# Reading a nanobody interface on a PIN domain-containing protein

Target, a PIN domain-containing protein from Burkholderiaceae (possibly one domain of the full protein): MPSENTPRVIEFFDASVFLGMNSDDEMARVACKNFFASRMDRSLSTSLEQVGFCDNVIWRYARELQDVYYPFMDLLHSIVAIQRRPYSDEQLHRAQHDEDLTGLPASDRLLCSQVHTSGGRLYTLRPHLIRHLQIAASPPPTGHELTFPPPAEALYRASLALRVPLSELRE

Starting binder, a nanobody: EVQLQASGGGLVQAGGSLRLSCAASRSIDNVHYMGWYRQAPGKQRELVASIFALNWTKYPDSVKGRFAISRDNAENTVYLQMNSLKPEDTAVYYCNTRLKDDEQFWGQGTQVTVSS

Predicted starting complex, target first:
């Protein structure tokens, strides 16, 4: 049981987990929903660019779908303590020079560097990141679907008119 | 920095009620989490009530239905209403706040003693 004296591990998520709440794959959808629904009273972190990555995906959908997606997204960002972390000079330097990050795209090198230097843990659907971060990354666990408290659950359900292919989330 | 002052503890007979207050040194409008914890001698500190987000609340089974947390943003104060008190509720009660970056601030404890 955690105590007030136990250091909290910084929990990161990337765009794949955020958009995963609207995955067309039911197991992925529930796992990503549960990740946020179980953490409404905690702080979460994401790297600076991840919100933009989410927007880039959503902006490709018809306006009518965006209109039901964004009320949920806006509410969640207003009620969950999400810290969007800029990169430090150390993290930028590590992303360029750490041989363990060789082969990753630049944005992934930056994200991995931030997770490592902060001693954090990344939740992601992307197998590539899981392979590079090893024990510091995992997909959100599966389980029975949790319910967001009202009014978030109703907005979430309406947002499900918009679905993102799982194959896109895993890229 | 947030300074928290807890008050309202005391001695009460079993079945009685107490209301604890936790006054914050600055606005709590954009504080995302406030909690009450208790610690009895020889036991670990445990959560007894929290309020977060859109005034959503959580309680462990041991106090559910008997304790109620609330907040008054105009007074920068969080309350814990404790009803149907039992001797096993005897403990030092602490209030806590958490900021977006997970930085925590704790109040000093207030003693609650429930006599049989």
């Amino acid at each position: 049981m955690p105590s007030e004296n136990t250091p909290r591990v910084i929990e990161f998520f990337d765009a794949s987990v955020f958009l995963g709440m609207n995955s067309d794959d039911e197991m992925a959808r529930v796992a990503c929903k549960n990740f946020f629904a179980s953490r409404m009273d905690r702080s979460l972190s994401t790297s600076l660019e991840q919100v933009g990555f989410c927007d880039n995906v959503i902006w490709r959908y018809a306006r009518e779908l965006q209109d039901v997606y964004y009320p949920f997204m806006d509410l969640l960002h207003s009620i969950v303590a999400i810290q969007r972390r800029p990169y430090s000079d150390e993290q930028l330097h590590r992303a360029q020079h750490d041989e363990d990050l060789t082969g990753l795209p630049a944005s992934d090198r930056l994200l991995c560097s931030q997770v490592h230097t902060s001693g954090g843990r990344l939740y992601t659907l992307r197998p590539h990141l899981i392979r590079h971060l090893q024990i510091a990354a995992s997909p959100p666990p599966t389980g029975h679907e949790l319910t967001f408290p009202p009014p978030a659950e109703a907005l979430y359900r309406a947002s499900l008119a918009l679905r993102v292919p799982l194959s896109e989330l895993r890229e | 920095e947030v300074q928290l002052q807890a008050s309202g503890g005391g001695l009460v007979q079993a079945g009685g009620s107490l209301r604890l207050s936790c006054a914050a040194s600055r606005s709590i409008d954009n504080v995302h989490y406030m909690g009450w914890y208790r610690q009895a001698p020889g036991k670990q500190r445990e959560l007894v009530a929290s309020i977060f987000a859109l005034n959503w609340t959580k309680y462990p089974d041991s106090v559910k239905g008997r304790f109620a947390i609330s907040r008054d943003n105009a007074e920068n104060t969080v309350y814990l209403q404790m009803n149907s008190l039992k001797p096993e509720d005897t403990a030092v009660y602490y209030c806590n706040t958490r900021l977006k970056d997970d930085e925590q601030f704790w109040g000093q404890g207030t003693q609650v003693t429930v006599s049989s």

Numbering runs straight along each chain as shown. Every structure and every change in binding described here is a computer prediction, not a laboratory result.

## The site and the starting contacts

The target's site brings together a loop (M40, D41, R42, S43), the end of a helix with the loop after it (H77 to A81), the start of a strand (I82, Q83) and a run of prolines (P149 to P151). It is mostly greasy, with one prominent acid, D41.

In the starting binder, CDR1 places H32 against target A81 and Y33 against D41. CDR2 does much of the work: F52 lies on M40 and D41, L54 on I79 and P151, and W56 on M40, I79, P149 and P150, while its side chain hydrogen-bonds to the backbone of P150. K58 forms a salt bridge with D41. In CDR3, the backbone of K100 hydrogen-bonds to S43 and its side chain rests on A81, D102 hydrogen-bonds to S43, and R98 sits near R8, a like charge.

Each variant below is compared with the parent, the best design so far. A stronger variant becomes the next parent.

## CDR1 and CDR2 around M40, D41 and A81

Problem: Do F52H and L54Y in CDR2, with L99I in CDR3, make this binder a weaker binder of the target?

Solution: Yes, far weaker by prediction, so the parent stays. In the parent, F52 covers M40 and D41, L54 covers I79 and P151, and L99 only grazes S43. The variant has no reliable modelled placement, so its new contacts can't be read. Y54 is bulkier than leucine and may crowd the greasy spot by I79, but the three mutations aren't separated.

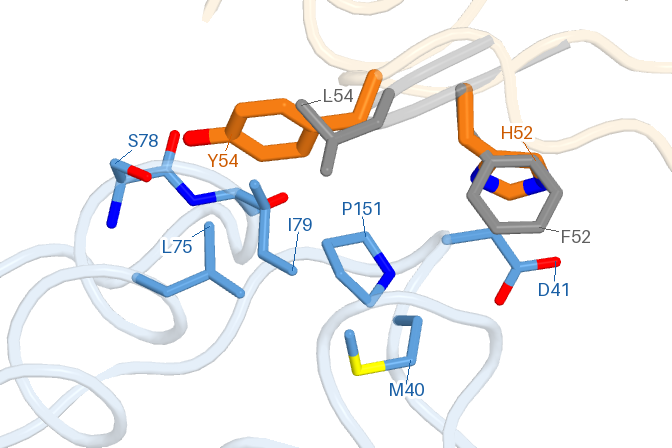
L54Y and F52H laid onto the earlier design's pose, with the old side chains gray, the new ones orange and target residues M40, D41, L75, S78, I79 and P151 blue. Only one of the repeated predictions is pictured each time, with dashes for its possible hydrogen bonds; the discussion ignores those that don't recur across predictions.

Problem: I was wondering whether you might tell me if changing Y33V in CDR1 and L99D in CDR3 makes this binder a weaker binder of the target.

Solution: Not weaker; stronger, the model predicts, and both mutations carry forward. V33 still rests on target D41, as Y33 did. L99 had only a marginal touch on S43, and D99 has no steady contact. Elsewhere, the binder's R45 side chain gains a hydrogen bond to the backbone of P2. These small shifts don't clearly explain the gain.

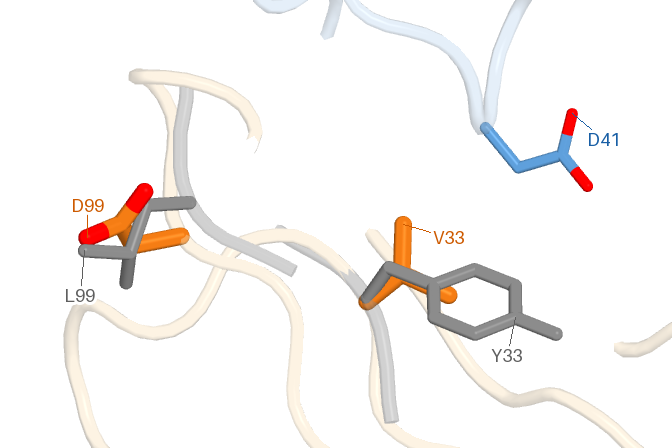
Y33V and L99D, with target residue D41.

Problem: Do H32W, F52K and D101T, one mutation in each CDR, weaken binding?

Solution: Yes, they are predicted to, and the parent is kept. H32 rests on target V80 and A81; W32 holds no steady contact, perhaps because it is so much larger. K52 stays on M40 and its side chain hydrogen-bonds to the backbones of M40 and I79, but it leaves D41. T101 settles on Q83, and the binder's V31 moves onto I79, V80 and A81, while R45 loses its bond to P2. New contacts alone don't guarantee a better prediction.

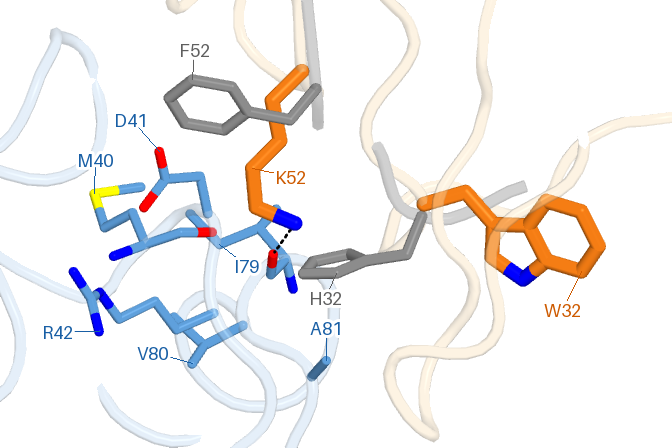
F52K and H32W, with target residues M40, D41, R42, I79, V80 and A81.

Problem: Does the CDR1 pair H32Y and V33R make this binder a weaker binder of the target?

Solution: Yes, much weaker in the prediction, and the parent stands. H32 leaves its place on target V80 and A81, and V33 its place on D41, with no dependable new position for either. An arginine might be expected to suit the acid D41, so simple charge attraction doesn't account for this result, and the contacts don't supply another reason.

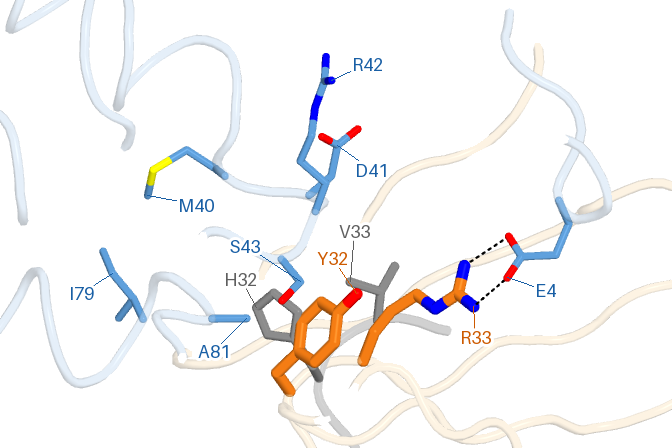
H32Y and V33R, with target residues E4, M40, D41, R42, S43, I79 and A81.

Problem: I was wondering whether you might tell me if H32L in CDR1 with K58N in CDR2 makes this binder a weaker binder of the target.

Solution: Yes, a far weaker binder, as modelled; neither mutation is kept. The parent's K58 packs against target D41 and forms a salt bridge with it, while H32 lies on V80 and A81. The variant's pose is too uncertain to show what replaces them. Asparagine has no charge, so the loss of the salt bridge is a likely contributor, though H32L may matter as well.

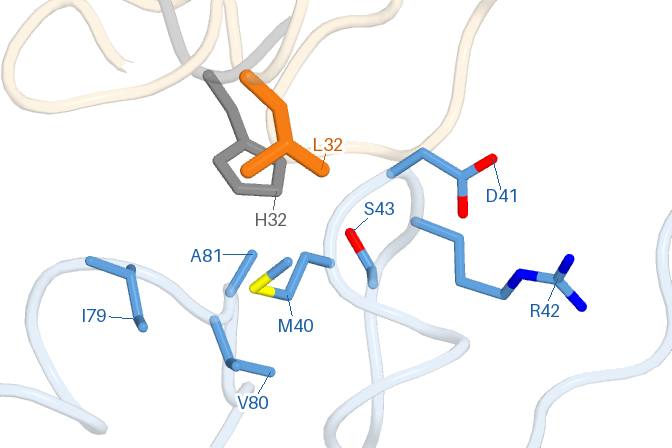
H32L, with target residues M40, D41, R42, S43, I79, V80 and A81.

## CDR2 and CDR3 along I79, A81 and Q83

Problem: Do A53M and L54V in CDR2, with K100R in CDR3, weaken binding?

Solution: Yes, they are expected to, so the parent is unchanged. M53 stays on target I79, as A53 did. The R100 side chain gains hydrogen bonds to the backbones of H77, S78, I79 and V80 and still packs on A81; its own backbone keeps Q83 but loses S43. V54, however, no longer holds I79 and P151. Valine is shorter than leucine, and that lost packing may outweigh the new bonds.

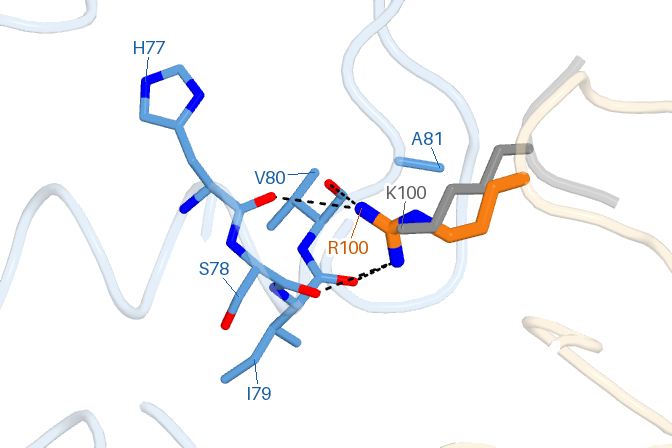
K100R, with target residues H77, S78, I79, V80 and A81.

Problem: Does the set H32D, S50R, R98E and Q104R make this binder a weaker binder of the target?

Solution: Yes, weaker by a wide margin in the prediction, and the parent remains. Of the four parent residues, only H32 has firm contacts, on target V80 and A81. S50 just reaches D41, and R98 and Q104 hold nothing steadily. The variant's placement is unreliable. D32 brings a negative charge near the acid D41, which may repel it, but three other mutations share the blame.

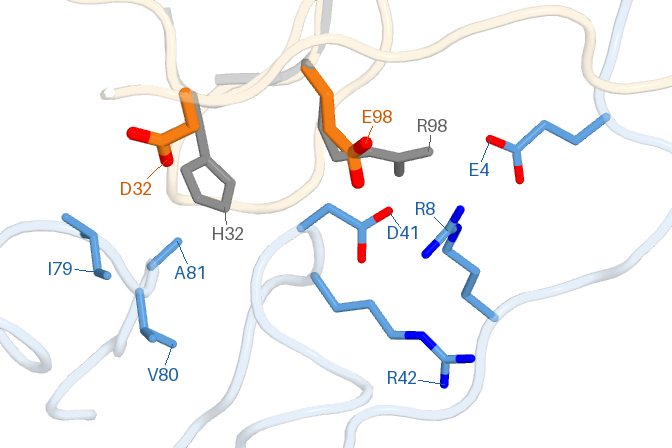
H32D and R98E laid onto the earlier design's pose, with target residues E4, R8, D41, R42, I79, V80 and A81.

Problem: I was wondering whether you might tell me if V33L, L54V and D101N, spread over the three CDRs, make this binder a weaker binder of the target.

Solution: Yes, a much weaker one, according to the model, and the parent is retained. V33 sits on target D41, L54 on I79 and P151, and D101 only brushes Q83. No trustworthy pose shows their replacements. The shorter V54 may again fill the space by I79 poorly, but the mutations at 33 and 101 can't be ruled out.

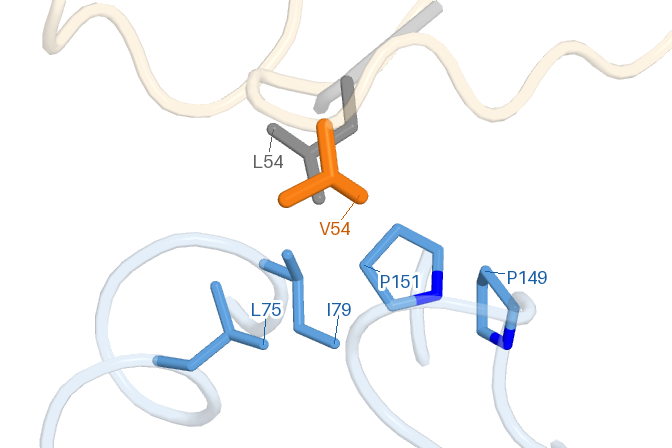
L54V, with target residues L75, I79, P149 and P151.

Problem: Do V33E, A53I, R98K and D102F weaken binding?

Solution: Yes, greatly, the prediction says, and none is carried forward. In the parent, V33 packs on target D41, A53 on I79 and D102 on S43, while R98 makes no steady contact. The variant's arrangement can't be modelled with confidence. E33 would put a second acid beside D41, and like charges repel, which is a plausible part of the loss.

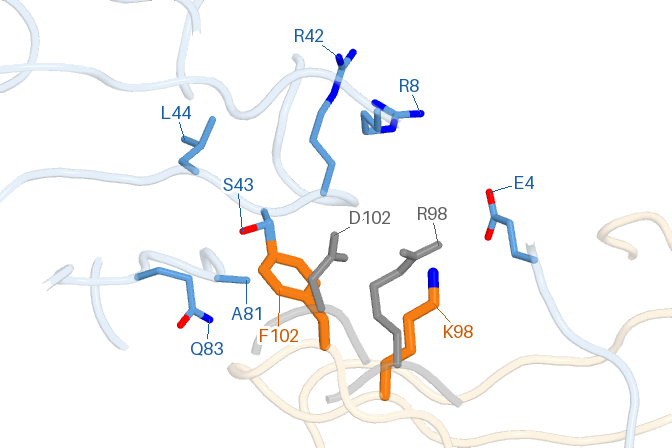
D102F and R98K, with target residues E4, R8, R42, S43, L44, A81 and Q83.

Problem: Does A53R in CDR2 with R98K in CDR3 make this binder a weaker binder of the target?

Solution: Yes, far weaker as computed, so the parent holds its place. A53 is a small residue against target I79; R98 has no steady contact here, and lysine keeps its positive charge. The new pose is unclear. A long, charged arginine seems a poor match for greasy I79, though the pair doesn't show which mutation does the harm.

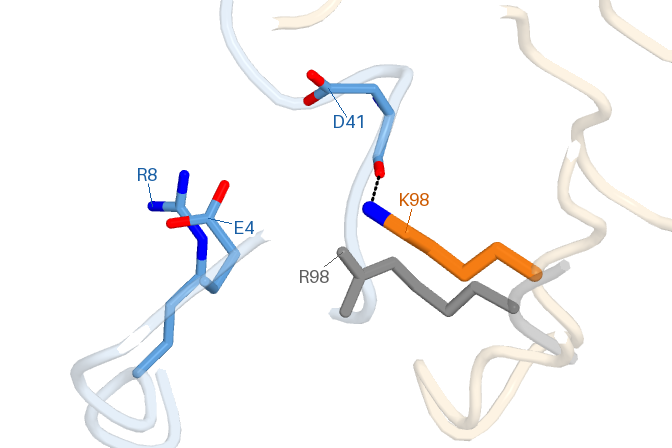
R98K, with target residues E4, R8 and D41.

## CDR2 from M40 to the prolines, with CDR3 beside it

Problem: I was wondering whether you might tell me if V33I, F52Y, A53P and W56V make this binder a weaker binder of the target.

Solution: Yes, a far weaker binder, by prediction, and the parent is kept. W56 spans target M40, I79, P149 and P150, and its side chain hydrogen-bonds to the backbone of P150. V33 and F52 both touch D41, F52 also covers M40, and A53 meets I79. With no secure pose, the new contacts are unknown. Valine is much smaller than tryptophan and its side chain can't hydrogen-bond, so W56V is a reasonable suspect among four.

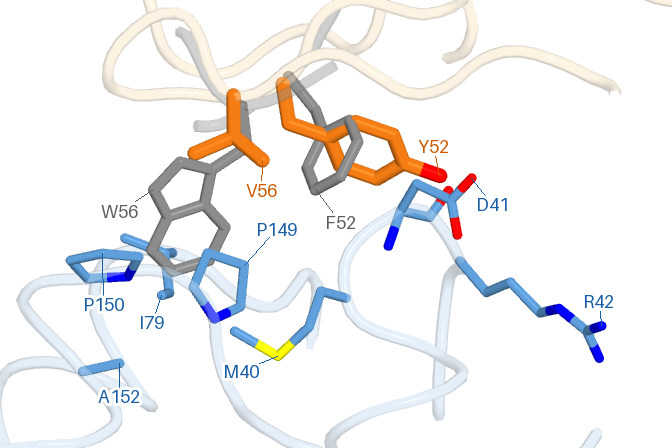
F52Y and W56V laid onto the earlier design's pose, with target residues M40, D41, R42, I79, P149, P150 and A152.

Problem: Do F52M and L54A in CDR2, with R98M and D101I in CDR3, weaken binding?

Solution: Yes, severely, in the model's estimate, and the parent is untouched. F52 gives up its known place on target M40 and D41, and L54 its place on I79 and P151; R98 and D101 contribute little contact to begin with. The variant's pose is not dependable. Alanine is probably too small to fill leucine's space, but the other mutations remain possible causes.

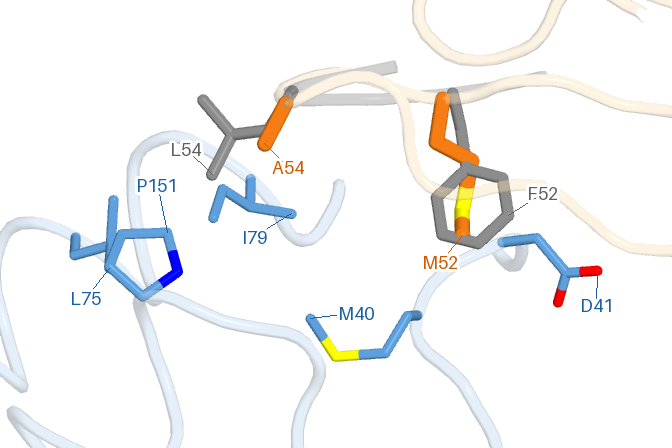
F52M and L54A, with target residues M40, D41, L75, I79 and P151.

Problem: Does the combination F52V, K100R and D101V make this binder a weaker binder of the target?

Solution: No, a stronger one, the prediction says, and all three mutations pass to the new parent. V52 keeps target M40 and D41 despite its smaller size. The R100 side chain hydrogen-bonds to the backbones of H77, S78 and V80 and packs on A81, while its own backbone keeps Q83 but gives up S43. V101 still only skims Q83. W56 gains D41, and R45 loses P2. The added R100 bonds may help, but K100R also appears in a weaker variant, so it can't take the credit alone.

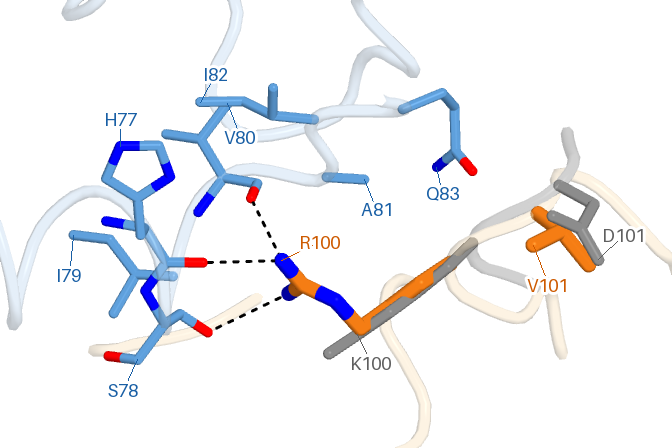
K100R and D101V, with target residues H77, S78, I79, V80, A81, I82 and Q83.

Problem: I was wondering whether you might tell me if V33L, V52K, L54I and R100Q make this binder a weaker binder of the target.

Solution: Yes, a far weaker one in the computed ranking, and the parent stays. It has V33 and V52 on target D41, V52 also on M40, L54 on I79, P149 and P151, and R100 bonded along H77, S78 and V80. None of this can be traced in the variant, whose pose is uncertain. Glutamine is shorter than arginine and may not reach as many partners, though L54I, a swap of equal size, shows how little can be blamed on any one mutation.

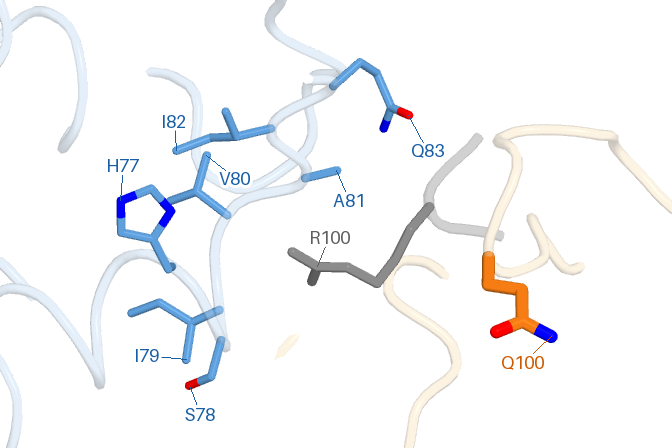
R100Q laid onto the earlier design's pose, with target residues H77, S78, I79, V80, A81, I82 and Q83.

## CDR1 and CDR3 on either side of the site

Problem: Do the CDR1 mutations I28L, N30D, V31F and M34L weaken binding?

Solution: No, they are predicted to strengthen it, and all four join the parent. None of these positions has a steady contact with the target before or after the change. The contacts therefore don't explain the gain. An indirect effect on the shape of CDR1 is possible, but nothing here demonstrates it.

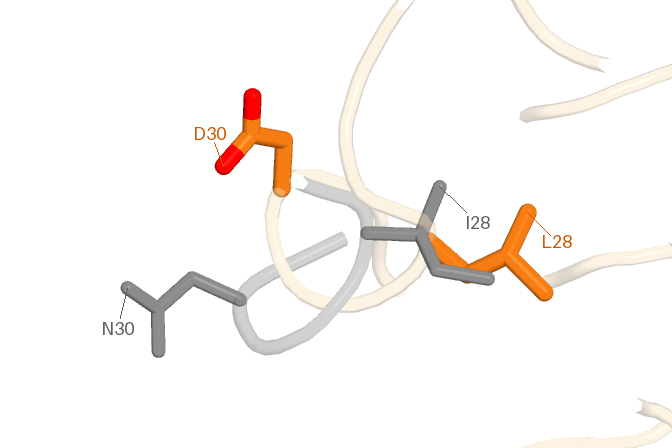
I28L and N30D, with no target residue close enough to be drawn.

Problem: Does L54N in CDR2, with R100K and V101I in CDR3, make this binder a weaker binder of the target?

Solution: Yes, much weaker as predicted, and the parent is kept. Here the binder shifts on the target. N54 loses I79, P149 and P151, and K100 keeps only backbone hydrogen bonds, to S43 and Q83. V52 leaves M40, while W56 and K58 lose their packing on D41. I101 lightly touches R8, S43 and Q83, and D102 gains a salt bridge with R42. Polar asparagine suits a greasy patch poorly, which may help unseat CDR2, but the mutations aren't separated.

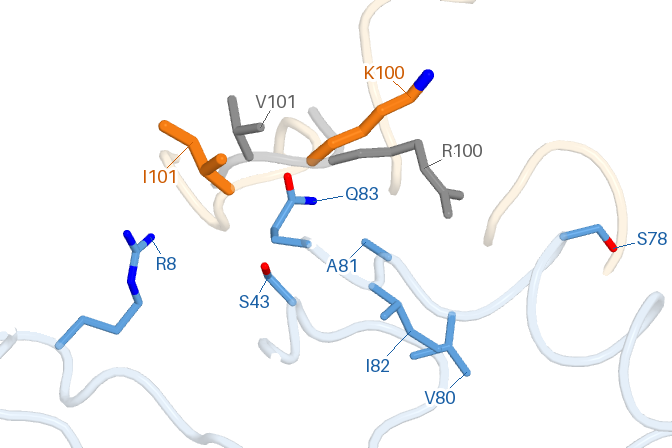
R100K and V101I, with target residues R8, S43, S78, V80, A81, I82 and Q83.

Problem: I was wondering whether you might tell me if H32D, V52T, W56L and D102E make this binder a weaker binder of the target.

Solution: Yes, a far weaker binder, the model suggests, and the parent remains. In that parent, the H32 side chain hydrogen-bonds to the backbone of target M40 and packs on D41, R42 and A81. V52 and W56 both cover M40 and D41, W56 also reaches P149, and D102 barely meets S43. No credible pose shows the replacements. D32 would set an acid against D41, a likely source of repulsion, though W56L also removes a large aromatic side chain.

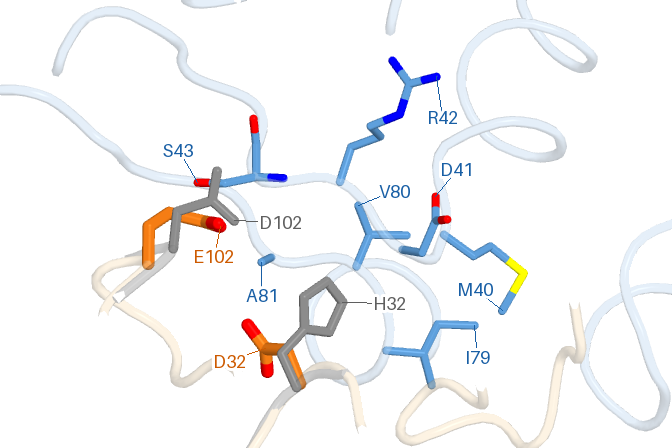
H32D and D102E laid onto the earlier design's pose, with target residues M40, D41, R42, S43, I79, V80 and A81.

## The best design

The best design is the parent that carries I28L, N30D, V31F, Y33V, M34L, F52V, L99D, K100R and D101V. It is predicted to bind far better than the starting binder, with moderate confidence in its modelled interface. Whether it binds in reality is unknown.

Final binder: EVQLQASGGGLVQAGGSLRLSCAASRSLDDFHVLGWYRQAPGKQRELVASIVALNWTKYPDSVKGRFAISRDNAENTVYLQMNSLKPEDTAVYYCNTRDRVDEQFWGQGTQVTVSS

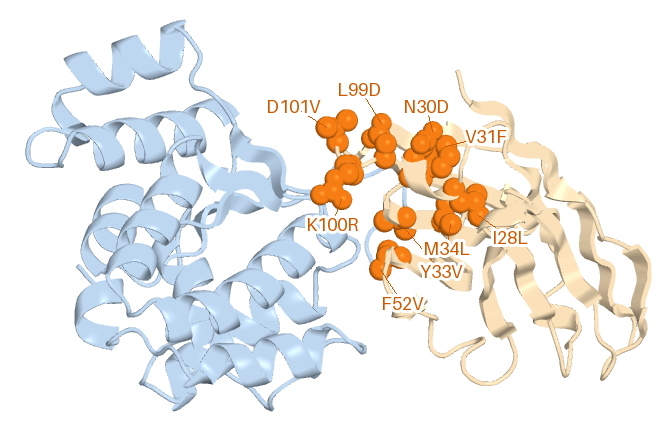
The whole final complex, with the target pale blue, the binder pale orange and the side chains that differ from the start shown as orange spheres.

## What this target wants from a binder

The predictions favor a CDR2 that lies snugly across the greasy part of the site. L54 belongs on I79 and the prolines: valine, alanine, isoleucine, asparagine and tyrosine all appear only in weaker variants. W56 offers a broad aromatic surface for M40 and P149, and both smaller replacements come with large losses. A53 is best left small beside I79. At 52, valine is the one replacement found in a stronger variant, while histidine, lysine, tyrosine, methionine and threonine all accompany losses.

Around D41, the predictions favor K58 for its salt bridge, V33 for compact packing, and H32 for its contacts with D41 and A81. Acids at 32 or 33 look unwise so close to D41, but uncharged and basic replacements there also appear in weaker variants, so charge isn't the whole story.

In CDR3, R100 is favored for its side-chain hydrogen bonds to the backbones of H77, S78 and V80, provided CDR2 keeps its packing. R98, whose side chain hydrogen-bonds to the backbone of D41 in the best design, and D102 are also safer left alone.

Nearly all of these lessons come from mutations made together, so they are leanings rather than rules. The gain from the CDR1 mutations that never touch the target is a reminder that contacts don't explain everything.